Target: Extradiol ring-cleavage dioxygenase LigAB LigA subunit domain-containing protein, from Pseudomonadota

Target sequence: MSRRDLEKFLFRFDKEPDLQAAFAEAPEKAFAAFDLSEAEVAVLAARDVATLYEWGLHPLLIRNFAGTVGVRYVGEYRRRGLT

Starting minibinder: SPNAALSDEELERGGLPEVVREFRAFLPMLAPALTDPESRALVRQLQAIAAELQALVDAGEGDSARAKELVKEIRTTFNRLQEVRNPIFEKLDN

Here is the predicted structure of the unmutated complex.
Amino acid sequence: MSRRDLEKFLFRFDKEPDLQAAFAEAPEKAFAAFDLSEAEVAVLAARDVATLYEWGLHPLLIRNFAGTVGVRYVGEYRRRGLT
Amino acid sequence: SPNAALSDEELERGGLPEVVREFRAFLPMLAPALTDPESRALVRQLQAIAAELQALVDAGEGDSARAKELVKEIRTTFNRLQEVRNPIFEKLDN
Repeated sequence: MSRRDLEKFLFRFDKEPDLQAAFAEAPEKAFAAFDLSEAEVAVLAARDVATLYEWGLHPLLIRNFAGTVGVRYVGEYRRRGLT
Repeated sequence: SPNAALSDEELERGGLPEVVREFRAFLPMLAPALTDPESRALVRQLQAIAAELQALVDAGEGDSARAKELVKEIRTTFNRLQEVRNPIFEKLDN
């Protein structure tokens, strides 16, 4: 399965404050310009960085996303202390 | 910046020992994803700097002048890595 648009999203998200703000307000607004599957949308909206790593996305892009959305980047834990 | 390594924000939340440990765990996950020589060299530099910093932290010397110097070196080197990687990632839009 190609994750090409997911990687494009992660790269642009890191560099575009408007995209970051859209995600923070309502994640679906951030995805409008990207061809993302329902699974990819769900994983991004949940901030599920562990699944992003399992899917083979570039670790630097994942770390940049994690830092922006306020979750720990990939380390020894798949699940963060959510809520 | 939330993308900086060992940022002031990270250090306030977790403290130096936890933040260094997490950064060191990240580097082996990052290294196989780098294919260009400059990125690979920068990761090797980061691994060496972080290992020395970890040793200082383990010895209770995390607030030493040397440890503070190594934090700055990690920040500079990781920022350089981000700069090197940006053009490569930009090709994803093409």

All structures and binding outcomes here were predicted computationally, and none was measured.

## Mutant 1: positions 23 and 78

Changing the binder's phenylalanine 23 to tryptophan and phenylalanine 78 to isoleucine gave a far poorer predicted binder than its parent, the starting design. Phe23 had only grazed target Tyr73, while Phe78 had rested against target Leu60 and Arg63. The mutant could not be placed reliably, so its contacts offered no explanation, and the parent was kept.

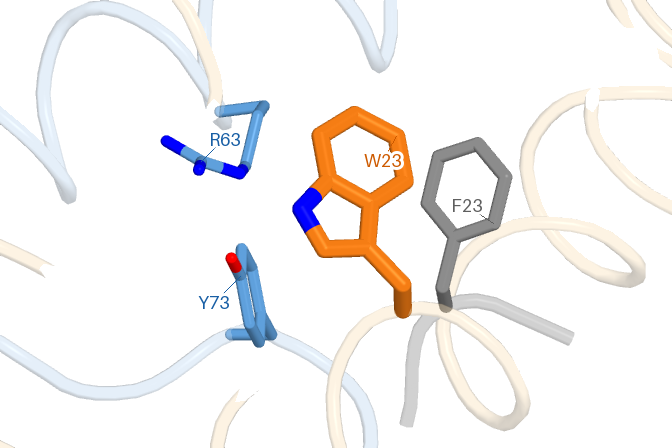
Phenylalanine 23 to tryptophan, with the old side chain in gray, the new one in orange, and target Arg63 and Tyr73 in blue. Here and below, any dashes link polar atoms that lie close in one sampled model; some don't hold up in repeat predictions, and the text doesn't count them.

## Mutant 2: positions 18 and 22

With glutamate 18 to aspartate and glutamate 22 to isoleucine, predicted affinity was much lower, and the parent stayed. Both glutamates had formed salt bridges with target Arg72, and Glu22 had also touched target Tyr73. No dependable complex emerged, perhaps because shortening one acid and removing the other left the arginine poorly paired.

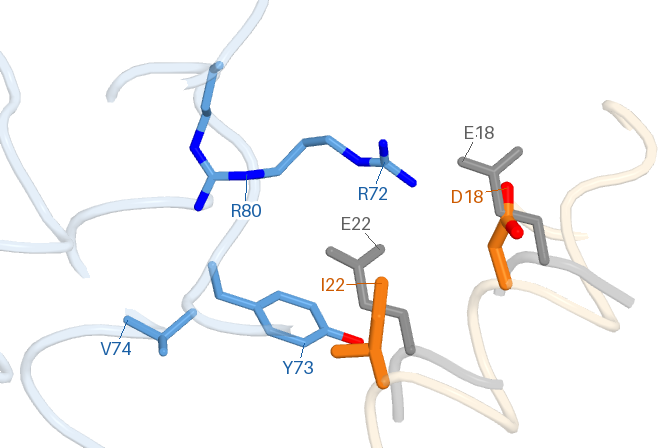
Glutamate 18 to aspartate and glutamate 22 to isoleucine, laid onto the parent's pose beside target Arg72, Tyr73 and Val74.

## Mutant 3: positions 33 and 90

Alanine 33 to proline and glutamate 90 to tyrosine made the modelled interface deteriorate, and neither was retained. Pro33 still sat against target His58 and Pro59, but the backbone hydrogen bond to His58 disappeared. Proline lacks an amide hydrogen and can distort a helix, which may explain that loss. Tyr90 touched target Phe11, as the glutamate had.

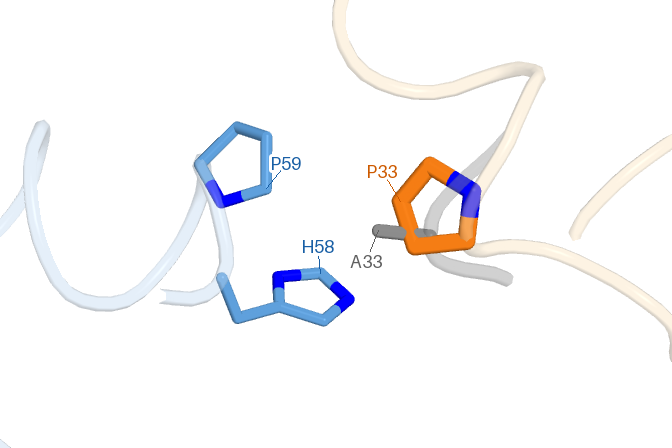
Alanine 33 to proline, beside target His58 and Pro59.

## Mutant 4: positions 22 and 82

The mutant combining glutamate 22 to histidine with glutamine 82 to tyrosine was far less likely to bind, by the model, and was dropped. In the parent, Glu22 had paired with target Arg72, while Gln82 had touched target Leu60 and hydrogen-bonded to Asn64. The mutant's placement was uncertain, but a mostly neutral histidine or a bulky tyrosine could have disrupted these polar pairings.

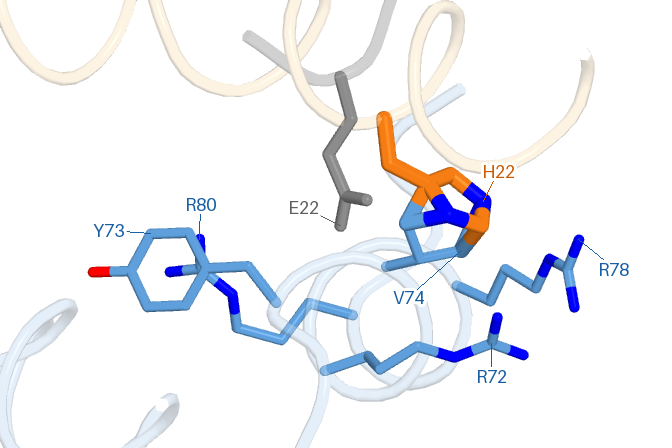
Glutamate 22 to histidine, near target Arg72, Tyr73 and Val74.

## Mutant 5: position 29

Methionine 29 to glycine lowered predicted affinity, leaving the parent in place. From the binder's second helix, Met29 had reached target Tyr53 and Val74, whereas glycine merely brushed Pro59. Contacts elsewhere were both gained and lost. The likely costs were an uncovered hydrophobic patch and a more flexible helix.

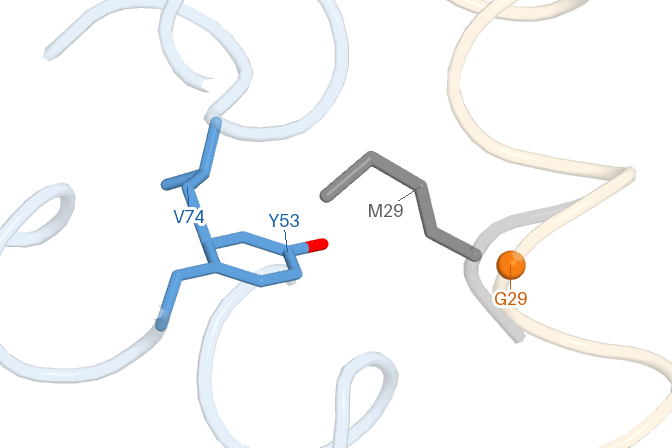
Methionine 29 to glycine, beside target Tyr53 and Val74.

## Mutant 6: positions 22 and 29

Glutamate 22 to phenylalanine, made with methionine 29 to isoleucine, produced a much poorer predicted binder, which was set aside. No convincing bound arrangement was found. Isoleucine preserved the hydrophobic character facing target Tyr53 and Val74, but phenylalanine could not form a salt bridge with target Arg72. That made position 22 the likelier cause, although it was not isolated.

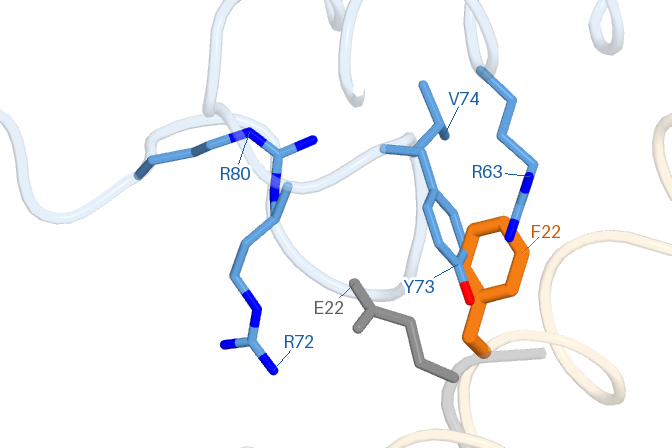
Glutamate 22 to phenylalanine, laid onto the parent's pose near target Arg72, Tyr73 and Val74.

## Mutant 7: positions 10 and 89

After glutamate 10 to arginine and phenylalanine 89 to asparagine, the modelled interface deteriorated sharply, and the parent stood. Glu10 had paired with target Arg63, and Phe89 had nestled among target Phe11, His58, Leu60 and Leu61. Charge repulsion and lost hydrophobic burial were both plausible causes, but there was no trustworthy complex to distinguish them.

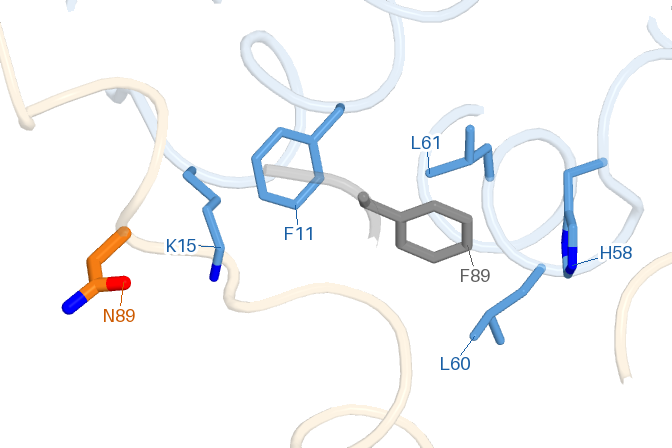
Phenylalanine 89 to asparagine, laid onto the parent's pose among target Phe11, His58, Leu60 and Leu61.

## Mutant 8: position 78

Phenylalanine 78 to aspartate gave a better predicted binder, which became the parent. On the binder's fourth helix, the ring had lain against target Leu60 and Arg63. Aspartate instead formed a salt bridge with Arg63, while binder Glu10 lost its own bridge to that residue. Pairing the arginine from position 78 apparently outweighed what was given up.

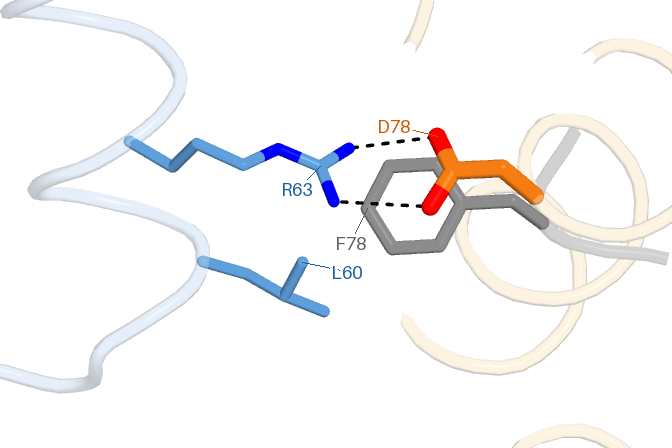
Phenylalanine 78 to aspartate, beside target Leu60 and Arg63.

## Mutant 9: positions 18 and 29

With glutamate 18 to leucine and methionine 29 to tyrosine, predicted affinity fell far below that of the Asp78 parent, so neither change was kept. Leu18 touched target Arg72 without a salt bridge. Tyr29 retained target Tyr53 and Tyr77, lost Val74 and hydrogen-bonded to Thr83. Binder Glu22 also lost its hydrogen bonds to the backbone of target Tyr73 and Val74, suggesting a loosened hold on that whole stretch.

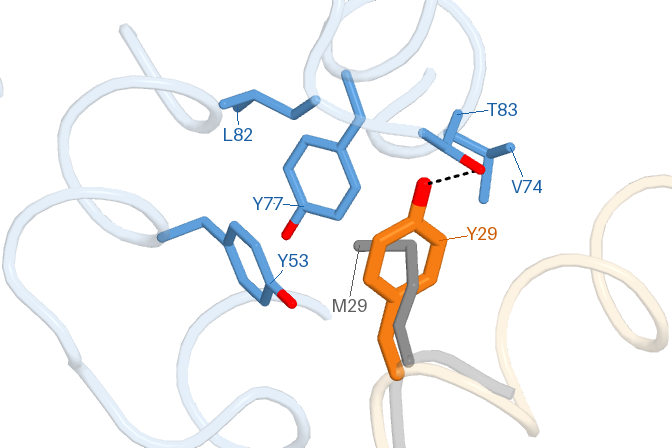
Methionine 29 to tyrosine, among target Tyr53, Val74, Tyr77 and Thr83.

## Mutant 10: positions 3 and 29

Asparagine 3 to proline and methionine 29 to isoleucine improved the modelled interface, and both were carried forward. In the binder's opening loop, Pro3 gave up a hydrogen bond to target Asp14, kept Asn64 and added Gly67 and Thr68. Ile29 stayed against target Tyr53 and Val74 and exchanged Tyr77 for Pro59. Closer nonpolar packing at either site could have been responsible.

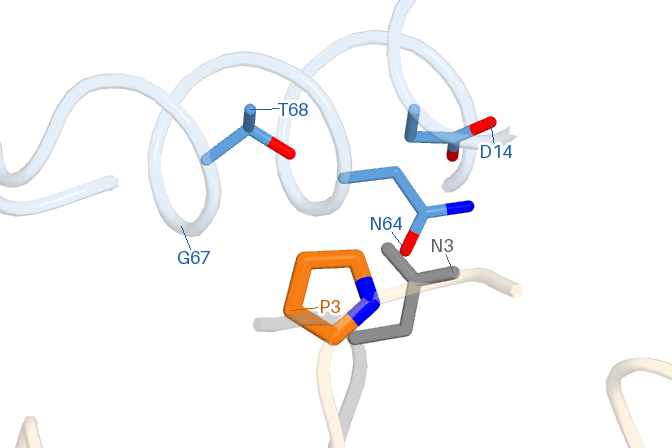
Asparagine 3 to proline, near target Asp14, Asn64, Gly67 and Thr68.

## Mutant 11: positions 25 and 89

Alanine 25 to isoleucine with phenylalanine 89 to leucine left the design much less likely to bind, by the model, and the parent remained. Ala25 had only skimmed target Val74, while Phe89 had spanned target Phe11, His58, Leu60 and Leu61. Isoleucine may have crowded the interface, or leucine may have underfilled the ring's site, but the complex was too uncertain to tell.

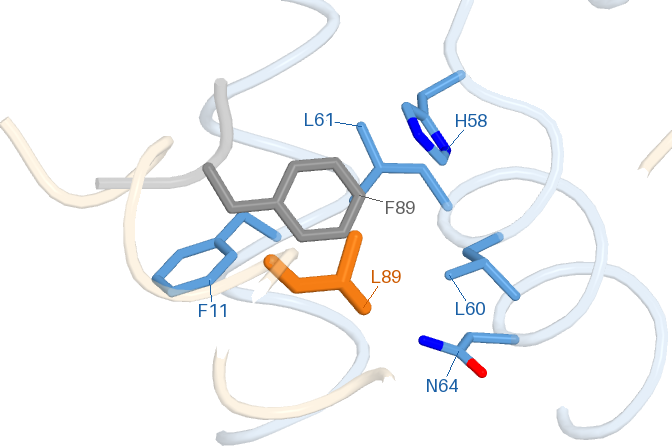
Phenylalanine 89 to leucine, among target Phe11, His58, Leu60 and Leu61.

## Mutant 12: positions 3 and 23

Proline 3 to isoleucine and phenylalanine 23 to tyrosine yielded a far poorer predicted binder, which was discarded. Pro3 had lain along target Asn64, Gly67 and Thr68, but Ile3 found no lasting partner. Phe23 had lightly touched target Arg63 and Tyr73, and Tyr23 brushed only Arg63. The lost loop contacts may have contributed, though they did not clearly explain so large a decline.

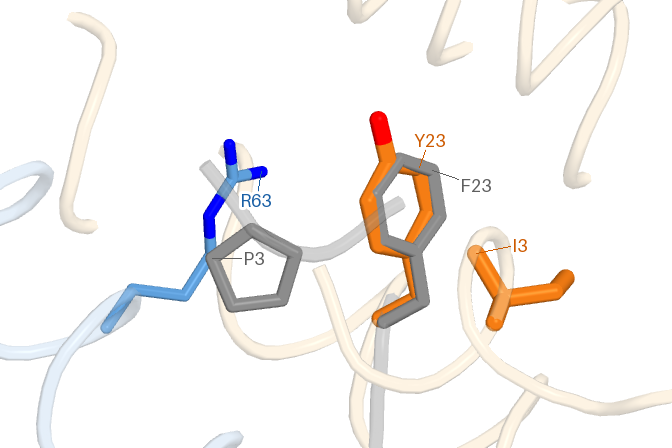
Proline 3 to isoleucine and phenylalanine 23 to tyrosine, with target Arg63 and the parent laid onto the new pose.

## Mutant 13: positions 3 and 93

Changing proline 3 to asparagine and aspartate 93 to leucine raised predicted affinity, making this mutant the parent. Asn3 recovered the hydrogen bond to target Asp14 at the expense of proline's contacts. Asp93 had touched only target Phe11, whereas Leu93 also reached Glu7 and Lys8. Leucine plausibly suited the aromatic ring and neighbouring aliphatic stems better, though neither change was tested alone. Elsewhere, binder Glu22 gained a hydrogen bond to the backbone of target Gly75, and binder Asn86 bonded to target Lys15.

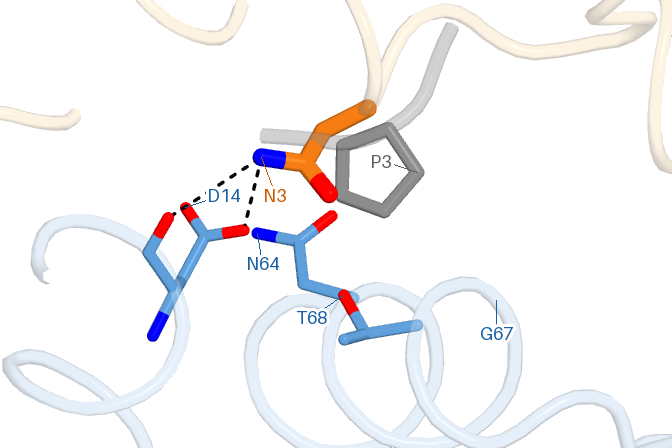
Proline 3 to asparagine, near target Asp14, Asn64, Gly67 and Thr68.

## Mutant 14: position 18

On its own, glutamate 18 to leucine made the modelled interface deteriorate, so the glutamate stayed. Leucine touched target Arg72 but could not pair with its charge, and binder Glu22 lost its packing and hydrogen bond with target Tyr73. The similar losses in mutant 9 suggested that Glu18 helped hold this target loop in place for Glu22.

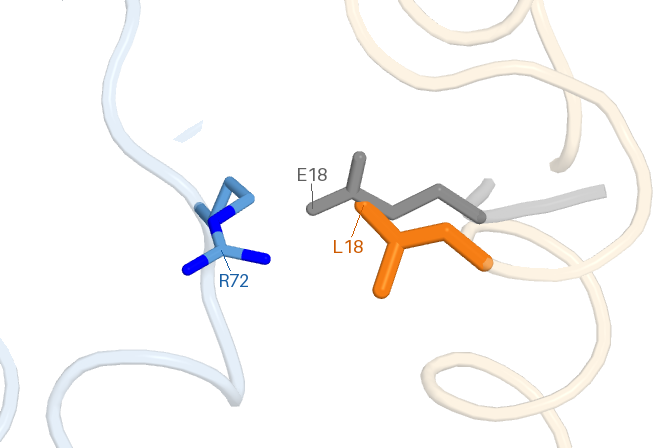
Glutamate 18 to leucine, beside target Arg72.

## Mutant 15: positions 85 and 92

Arginine 85 to methionine and leucine 92 to asparagine left predicted affinity essentially unchanged, and the parent was retained. Met85 lay against target Leu60 as arginine had, and Asn92 preserved the backbone hydrogen bond to target Arg4. Methionine probably stood in for arginine's aliphatic stem, while the backbone bond seemed indifferent to the swap.

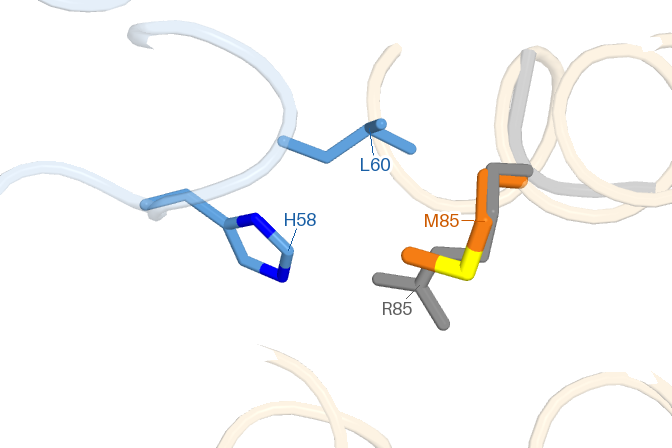
Arginine 85 to methionine, beside target His58 and Leu60.

## Mutant 16: position 23

Phenylalanine 23 to aspartate made binding far less likely, by the model, and was not adopted. The ring had made only glancing contact with target Arg63 and Tyr73. Asp23 formed a salt bridge with Arg63, but the binder shifted, separating its Asn3, Arg13 and Glu22 from their respective pairings with target Asp14, Gly70 and Arg72. Phe23 may have supported the binder's own fold or orientation.

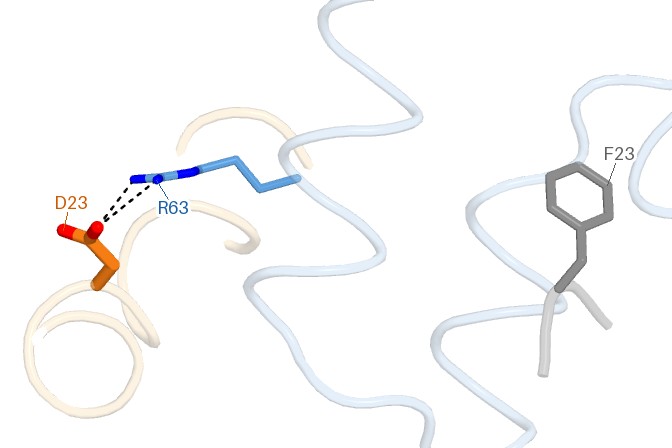
Phenylalanine 23 to aspartate beside target Arg63, with the parent laid onto the new pose.

## The best design

Mutant 13 ranked highest and was a far better predicted binder than the start, with a confidently modelled interface. It carried methionine 29 to isoleucine, phenylalanine 78 to aspartate and aspartate 93 to leucine.

Final sequence: SPNAALSDEELERGGLPEVVREFRAFLPILAPALTDPESRALVRQLQAIAAELQALVDAGEGDSARAKELVKEIRTTDNRLQEVRNPIFEKLLN

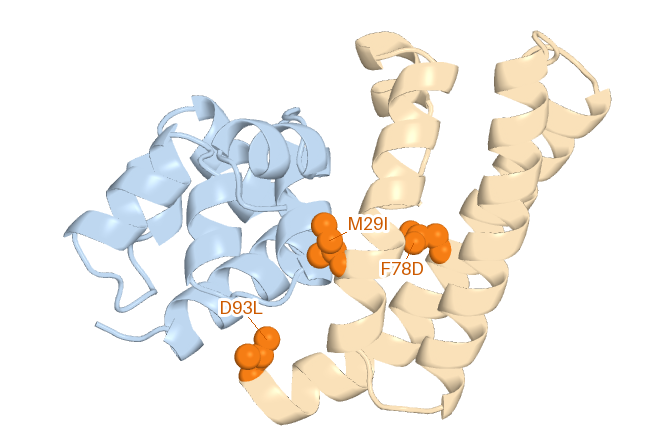
The final complex, with the target in pale blue, the binder in pale orange and side chains differing from the start as orange spheres.

## What the target wanted

The predictions favored acids facing the target's arginines: binder Glu18 and Glu22 at Arg72, and binder Asp78 at Arg63. They also favored hydrophobic cover, with binder Phe26, Ile29 and Leu30 across target Tyr53, Pro59, Leu60 and Tyr73, and binder Phe89 and Leu93 around target Phe11. Hydrogen bonds joined binder Asn3, Gln82 and the Ala33 backbone to target Asp14, Asn64 and His58, respectively. Binder positions 85 and 92 tolerated the changes tried.

The clearest things to avoid in the binder were leucine at 18, glycine at 29 and aspartate at 23, despite its new salt bridge. Proline at 33 and every replacement of Glu22 or Phe89 also fared poorly, though only in paired changes. No mutant lacking Phe23 did well, so the predictions favored keeping it even though it scarcely met the target.